# A minibinder on the strands and loops of a DUF4288 domain

Let's begin with a tyrosine. It sits on a strand of our target, a bacterial DUF4288 domain-containing protein, and offers both an aromatic ring to lean on and a hydroxyl to hydrogen-bond with. Our 71-residue minibinder lays a helix across it.

Here is the target: MNSYSVRCIFEVPKEHSNKSAFLYEERITIWRAKDIDEAIDKAAEEAEIYADSNSLSYTGLAQAYWMFTKTDLDGVEVFSLMRESGLKTDDYLDAFFSTGNERQKGMDLPEPL

And here is the starting binder: MAEKRLITLRATNDDGREEVAVQHAADVEVAIEAIALHQADDLSHGANSTVRVEVEVDGEPYDTIIFERER

A model of the two together, with the target as the first chain:
Amino acid sequence: MNSYSVRCIFEVPKEHSNKSAFLYEERITIWRAKDIDEAIDKAAEEAEIYADSNSLSYTGLAQAYWMFTKTDLDGVEVFSLMRESGLKTDDYLDAFFSTGNERQKGMDLPEPL
Amino acid sequence: MAEKRLITLRATNDDGREEVAVQHAADVEVAIEAIALHQADDLSHGANSTVRVEVEVDGEPYDTIIFERER
């Protein structure tokens, strides 16, 4: 078992504004998992529950990193930030969380010491 | 149980772009590492790959973390 940090991005519904300002939440949670794929699966499942409970829409984005620090935290939020943007979801994700390509090489390799 | 402490992370890349995160955290070391990893990823897109993260805890200097990535 390892510790993983997973970031998920959510939309806050804006049903009445034509000013093109959209509201998003960036949320980071910590997970105990056997590998990075399990961590992503756990975080995405929790993200759907979180979104439903808070009247948000989960974008489907999950970005995970293996943590050097080991912790017993499992399913615990450590960061939340609300951000306004004029960008629609796909453009917002591309501009601020631009890469499914910026991840560790291969699965689960730690950064060099 | 650990009480929550205020952490501030100011990440800067070589282009001078900055991300600031402010959060109350019970597990300071875990929160710092998690936030810093994602800040480094956010700021390392583009030509420059060095990200410096200055960390304060309860308003006091705590750490400086440097991320370097090859291009």

Every structure and outcome you'll meet comes from computation, with nothing measured at the bench.

That tyrosine is target Y65, and binder L37, H38 and D41 gather around it. Earlier in the helix, binder E33 meets the target loop running from M67 to T69. The binder's second strand lies against target F79. We compare each mutant with the working design, the best one so far, which for now is the starting binder.

## The helix's charged residues and the loop beyond

We start with E33L together with F67Y, and this mutant is a far poorer predicted binder. Binder E33 normally rests against target M67, F68 and T69, hydrogen-bonding to the backbone of F68 and T69 and to the T69 side chain. Leucine cannot make those bonds, and the mutant finds no reliable placement on the target. Binder F67 has no stable contact to lose, which makes E33L the natural suspect, but the pair doesn't let us separate them.

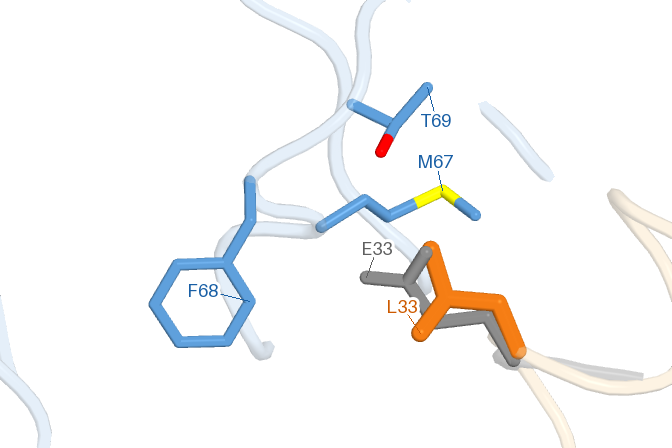
E33L beside target M67, F68 and T69, with the old side chain in gray, the new one in orange and the target's residues in blue. Only one of the repeated predictions is pictured each time, with dashes for its possible hydrogen bonds; the text follows the consensus of the predictions, so the two can differ.

D42F is disfavored by the calculation. At the far end of the helix, binder D42 forms a salt bridge with target R7. Phenylalanine settles against target R83, F96 and F97 instead, while binder D41 takes over the salt bridge and H38 gains a backbone hydrogen bond to R7. But binder Q23 leaves target F79, and D27 leaves L73. The new packing seems to come at the expense of the opposite end of the interface.

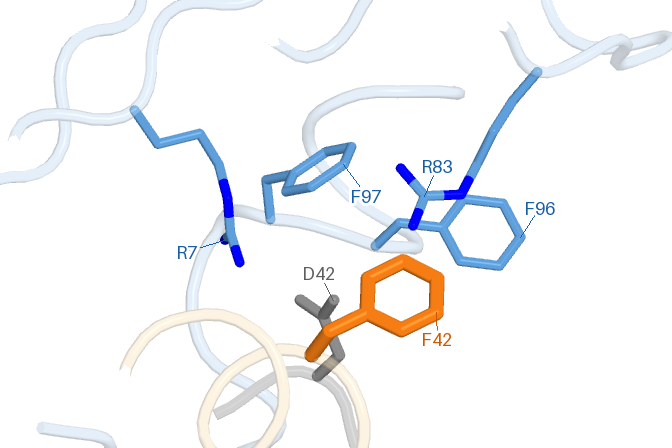
D42F with target R7, R83, F96 and F97.

With H45T, predicted binding is essentially unchanged. Position 45 lies in the binder loop after the helix, and neither side chain keeps a consistent hold on the target. We keep the histidine.

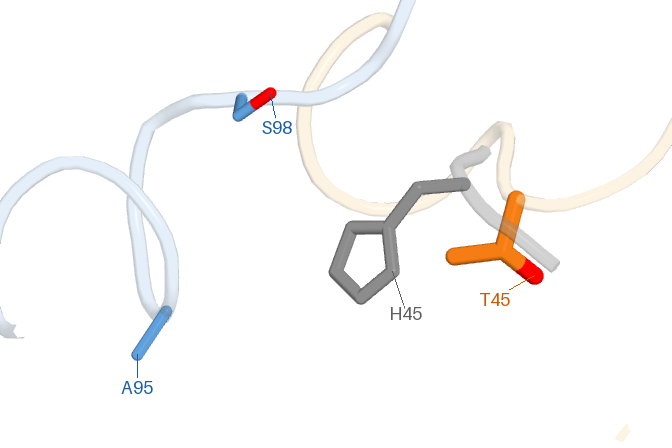
H45T with target A95 and S98.

Next come E33R and F67H, which together give a poorer predicted binder. Arginine keeps only the contact with target M67, and the hydrogen bonds to the loop disappear. That makes chemical sense: backbone NH groups want an acceptor, and arginine is a donor. Binder position 67 stays out of steady contact, though we can't rule out a contribution from it.

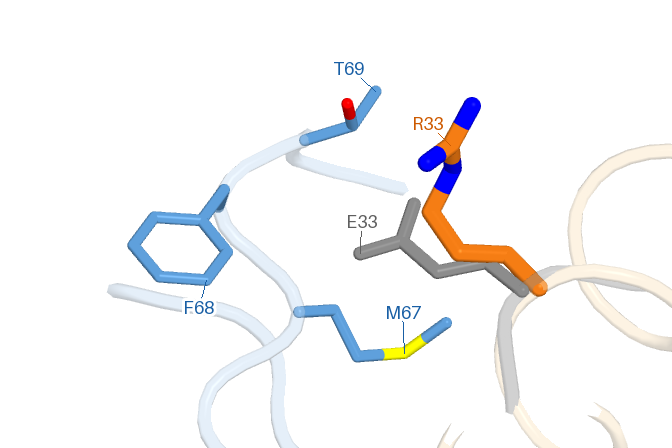
E33R with target M67, F68 and T69.

E33W, on its own, is also disfavored. Tryptophan touches target F68 but gives up M67, T69 and the hydrogen bonds. Here we have position 33 in isolation, and it suggests that a large ring is no substitute for a carboxylate fitted to this loop.

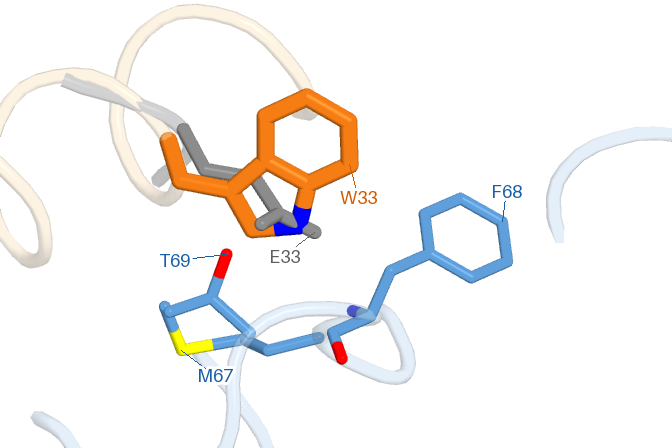
E33W with target M67, F68 and T69.

## The second strand and both ends of the helix

Q23Y makes a poorer predicted binder. Binder Q23, on the second strand, lies against target F79. Tyrosine keeps that contact, adds packing on V78 and hydrogen-bonds to the V78 backbone. You might expect that to help, and the contacts don't tell us why it doesn't.

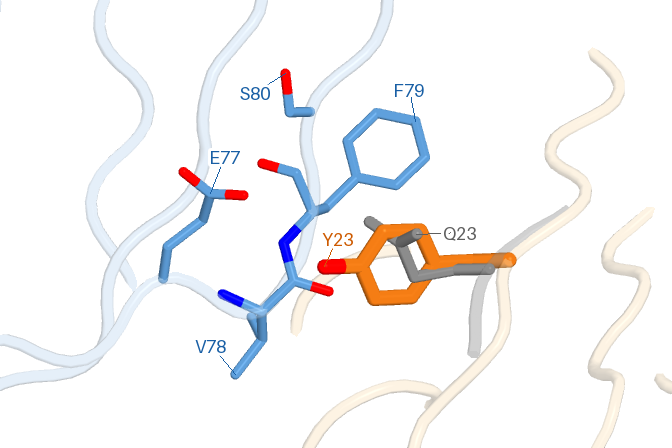
Q23Y with target E77, V78, F79 and S80.

The calculation strongly disfavors A31L combined with E33N. No dependable model of the complex emerges. Binder A31, in the helix, only grazes target V78, and leucine may be too large there. Asparagine is shorter than glutamate and uncharged, so it may fail to engage the target loop. Either edit, or both, could be responsible.

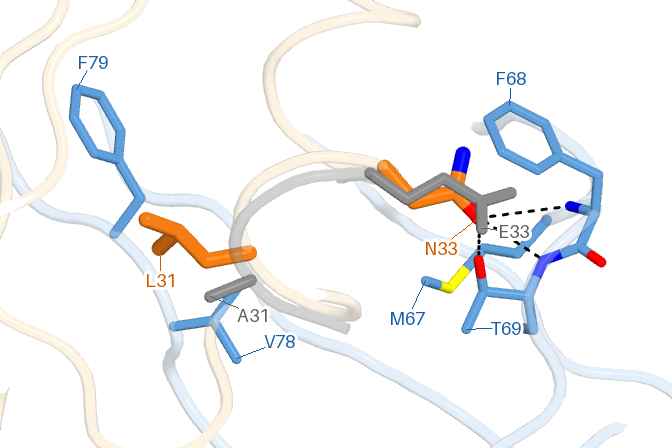
E33N and A31L with target M67, F68, T69, V78 and F79.

V30L is disfavored. Near the start of the helix, binder V30 nestles among target I30, T71 and L73. Leucine keeps those partners and reaches M67 too, but binder D27 loses touch with target L73. Perhaps, in this setting, the longer side chain nudges the neighbouring binder loop away.

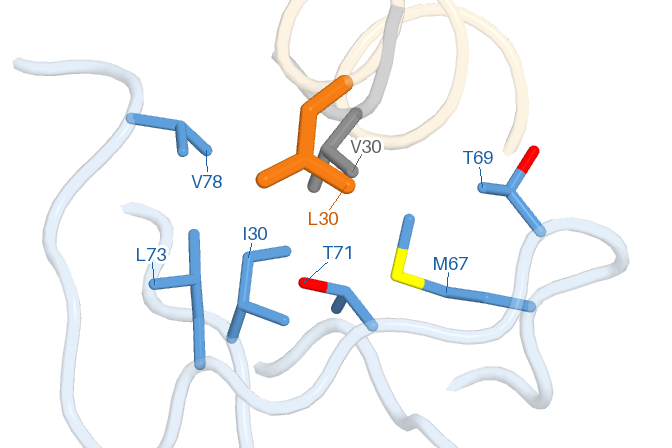
V30L with target I30, M67, T69, T71, L73 and V78.

H45S leaves the prediction about where it was. Serine, like threonine, finds no lasting partner on the target, so this loop position appears to contribute little. Our working design is still the starting sequence.

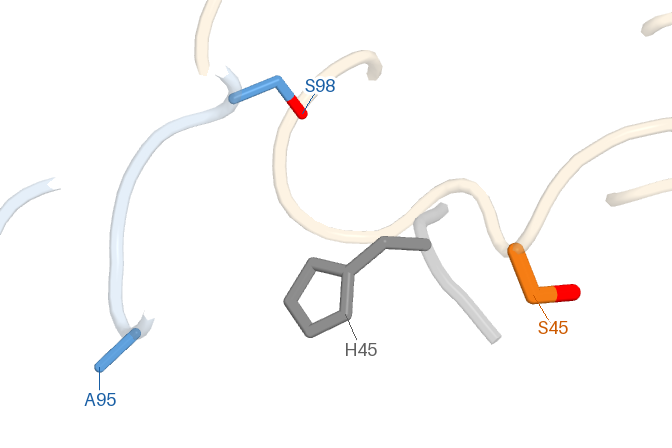
H45S with target A95 and S98.

## The rim of the interface

D27H is favored by the calculation. Position 27 sits in the binder loop just before the helix, and both residues lie against target L73. A largely neutral ring is plausibly a better neighbour for leucine than a carboxylate that prefers water. Farther along, binder H38 also gains contact with target V6. We carry D27H into the working design.

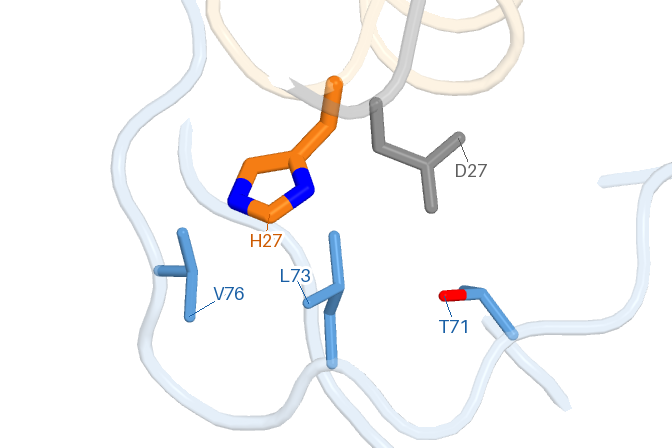
D27H with target T71, L73 and V76.

Now D41G, which gives a better predicted binder. In the working design, this helix aspartate packs against target Y65 and R103, with a hydrogen bond to the first and a salt bridge to the second. Glycine merely brushes Y65 and L109. The contacts alone don't explain the gain. Possibly the aspartate costs more to strip of water than its bonds repay, or its removal makes room for the target's tail. We keep D41G.

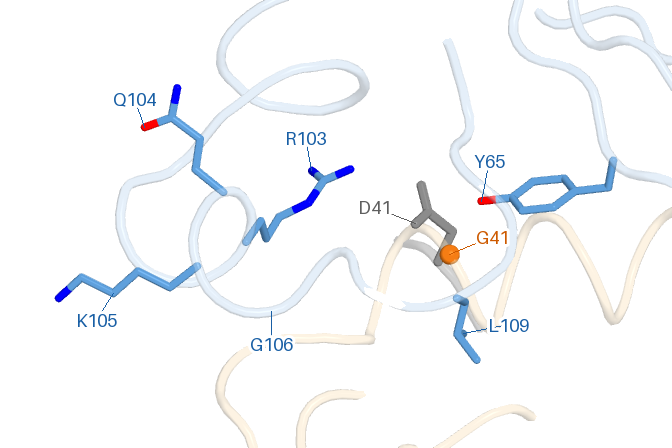
D41G with target Y65, R103, Q104, K105, G106 and L109.

The pair A2P and S44F improves predicted binding again. Binder position 2 stays clear of the target with either residue. In the loop after the helix, S44 has no regular partner, whereas phenylalanine packs against L109 in the target's tail. Binder I65, on the fourth strand, also picks up target P112, while H38 lets go of Q63. Hydrophobic contact with the tail is an appealing explanation, but neither edit is tested alone. Both join the working design.

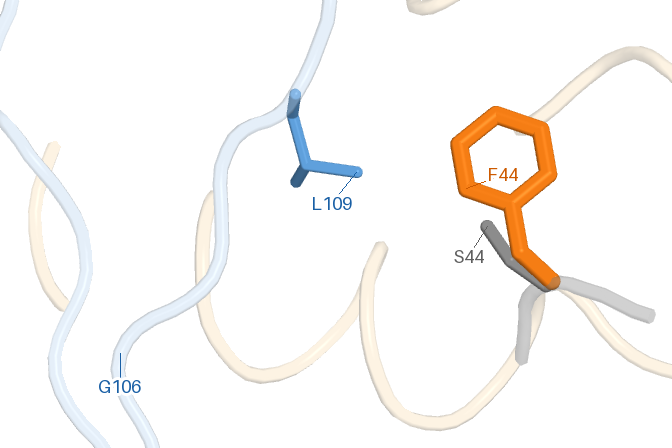
S44F with target G106 and L109.

## The helix face and the target's tail

We try V30L on this updated design, and the calculation is roughly indifferent. Leucine keeps target T71 and L73 and trades target I30 for T69, while binder A34 takes up contact with target I30. So the same edit can fare differently as its surroundings change. In neither setting does the extra bulk earn anything, and valine stays.

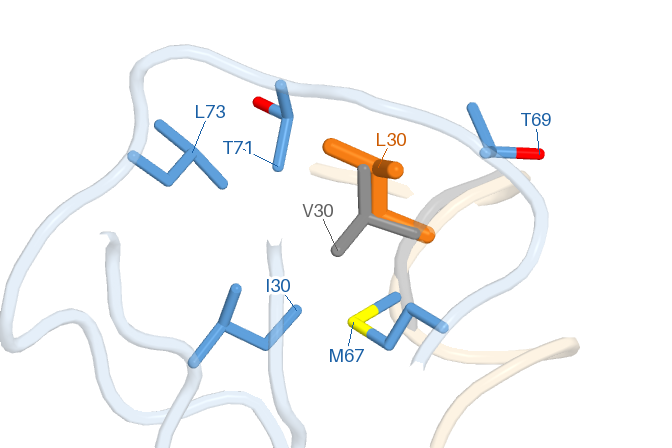
V30L with target I30, M67, T69, T71 and L73.

I35S with I66V is a poorer predicted binder. In the helix, binder I35 packs against target F79, while serine hardly reaches it or I28. Binder A31 loses target V78, and Q23 shifts its hydrogen bond from the backbone of target S80 to that of V78. On the fourth strand, valine preserves both the packing and the backbone hydrogen bond that I66 makes with target L113. That points toward the lost hydrophobic cover on F79, although the edits aren't separated.

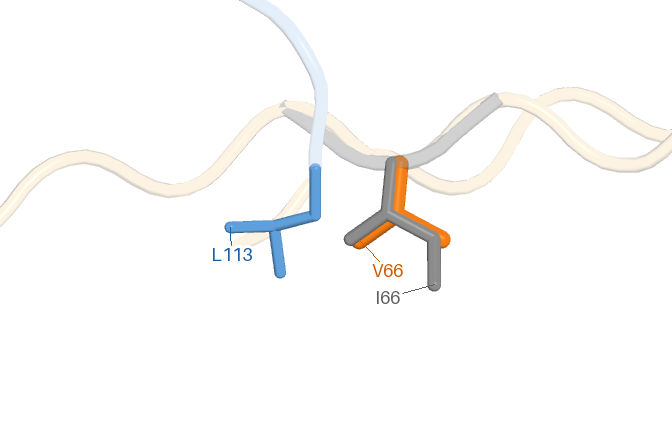
I66V with target L113.

The calculation also disfavors Q23L paired with F44L. Leucine at 23 still meets target F79 but cannot supply glutamine's hydrogen bond to the S80 backbone. Leucine at 44 scarcely reaches target L109, and binder A31 comes away from V78. Each edit gives something up, so we can't assign the loss to one.

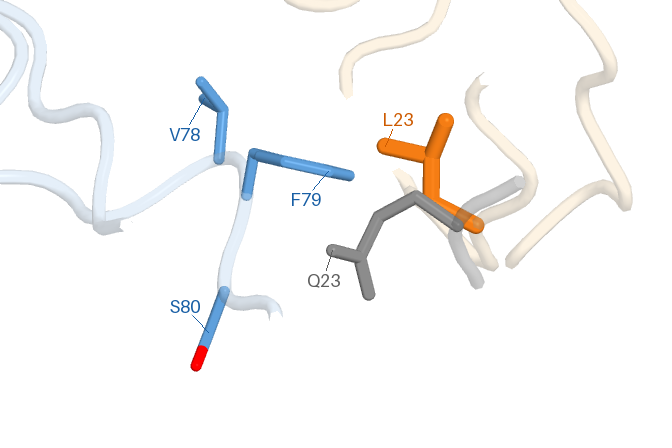
Q23L with target V78, F79 and S80.

L37Q gives a poorer predicted binder. In mid-helix, binder L37 now touches target Y65, M67 and L109, linking the body of the target to its tail. Glutamine keeps Y65 and hydrogen-bonds to the W66 backbone, but loses the other two. Binder V30 gains target M67 and H38 regains Q63, yet H38 stops packing on S5 and V6, and I65 leaves P112. A polar amide appears ill suited to holding this greasy junction together.

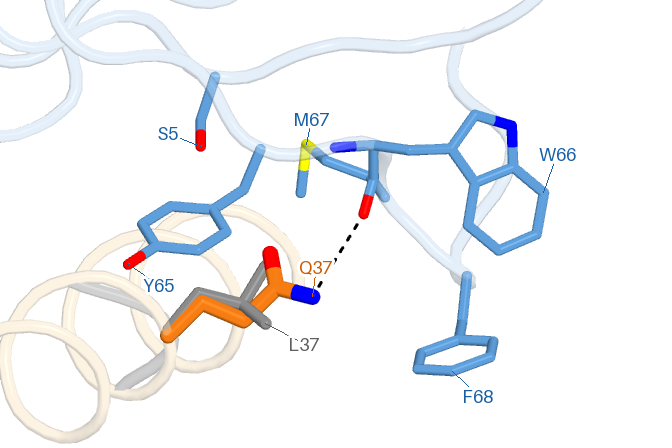
L37Q with target S5, Y65, W66, M67 and F68, the old binder laid onto the new pose.

A34L is heavily disfavored. Binder A34 faces the target from the helix, lightly touching S5, I28, I30, M67 and V78. Leucine presses on S5, I28 and V78, and Q23 gains a hydrogen bond to the V78 backbone. However, binder V30 loses target I30 and L73, and A31 loses V78. The likely reading is that alanine already fits, and leucine props the helix off the surface.

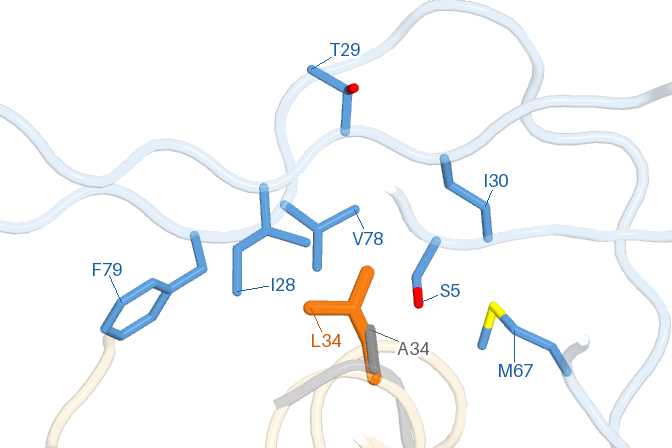
A34L with target S5, I28, T29, I30, M67, V78 and F79.

L37W is a much poorer predicted binder. Tryptophan packs against target Y65 and F68 but gives up M67 and L109. Binder A34 gains M67 and H38 gains Q63, while the fourth strand's hold on the tail unravels: I65 loses P112, and I66 loses its packing and backbone hydrogen bond with L113. Taken with glutamine, this suggests position 37 needs the right size and shape as well as hydrophobicity.

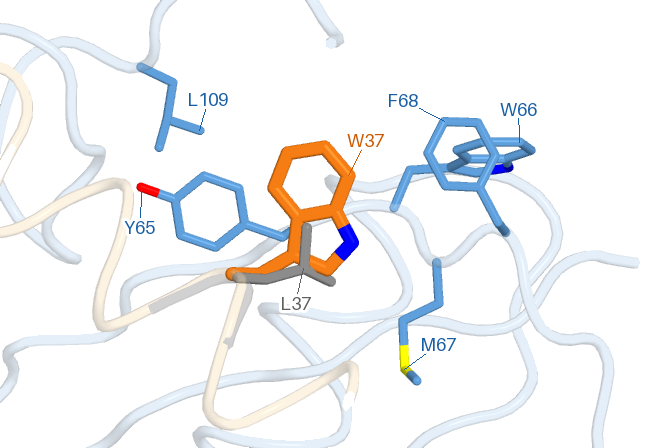
L37W with target Y65, W66, M67, F68 and L109.

## What the target asks of a binder

Our best design carries A2P, D27H, D41G and S44F. It is a far better predicted binder than the starting sequence, and its interface is modelled with confidence.

Here is its sequence: MPEKRLITLRATNDDGREEVAVQHAAHVEVAIEAIALHQAGDLFHGANSTVRVEVEVDGEPYDTIIFERER

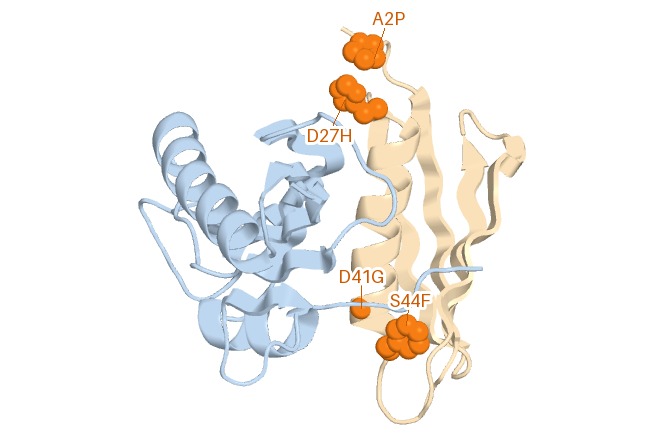
The whole final complex, with the target in pale blue, the binder in pale orange and the side chains that differ from the start as orange spheres.

So what do the predictions favor? They favor a close-lying helix, with glutamate at binder position 33 bonding to the target's F68 and T69, alanine at 34, and leucine at 37 among target Y65, M67 and L109. They keep aspartate at 42 opposite target R7, and valine is enough at 30. Binder H38, never edited, retains its hydrogen bond to target S5.

Around target V78 and F79, the preferred design has glutamine at 23, alanine at 31 and isoleucine at 35, though 31 and 35 are tested only in pairs. At the rim, the predictions prefer histidine to aspartate at 27, and glycine to aspartate at 41. Phenylalanine at 44, also tested only in pairs, joins binder residues 65 to 68 in holding the target's tail. Position 45 seems tolerant.

What they disfavor is losing the carboxylate at 33, enlarging 34, making 37 polar or bulky, and placing an aromatic ring at 23 or 42. On this target, a new contact is no promise of better predicted binding, so always check what the rest of the interface gives up for it.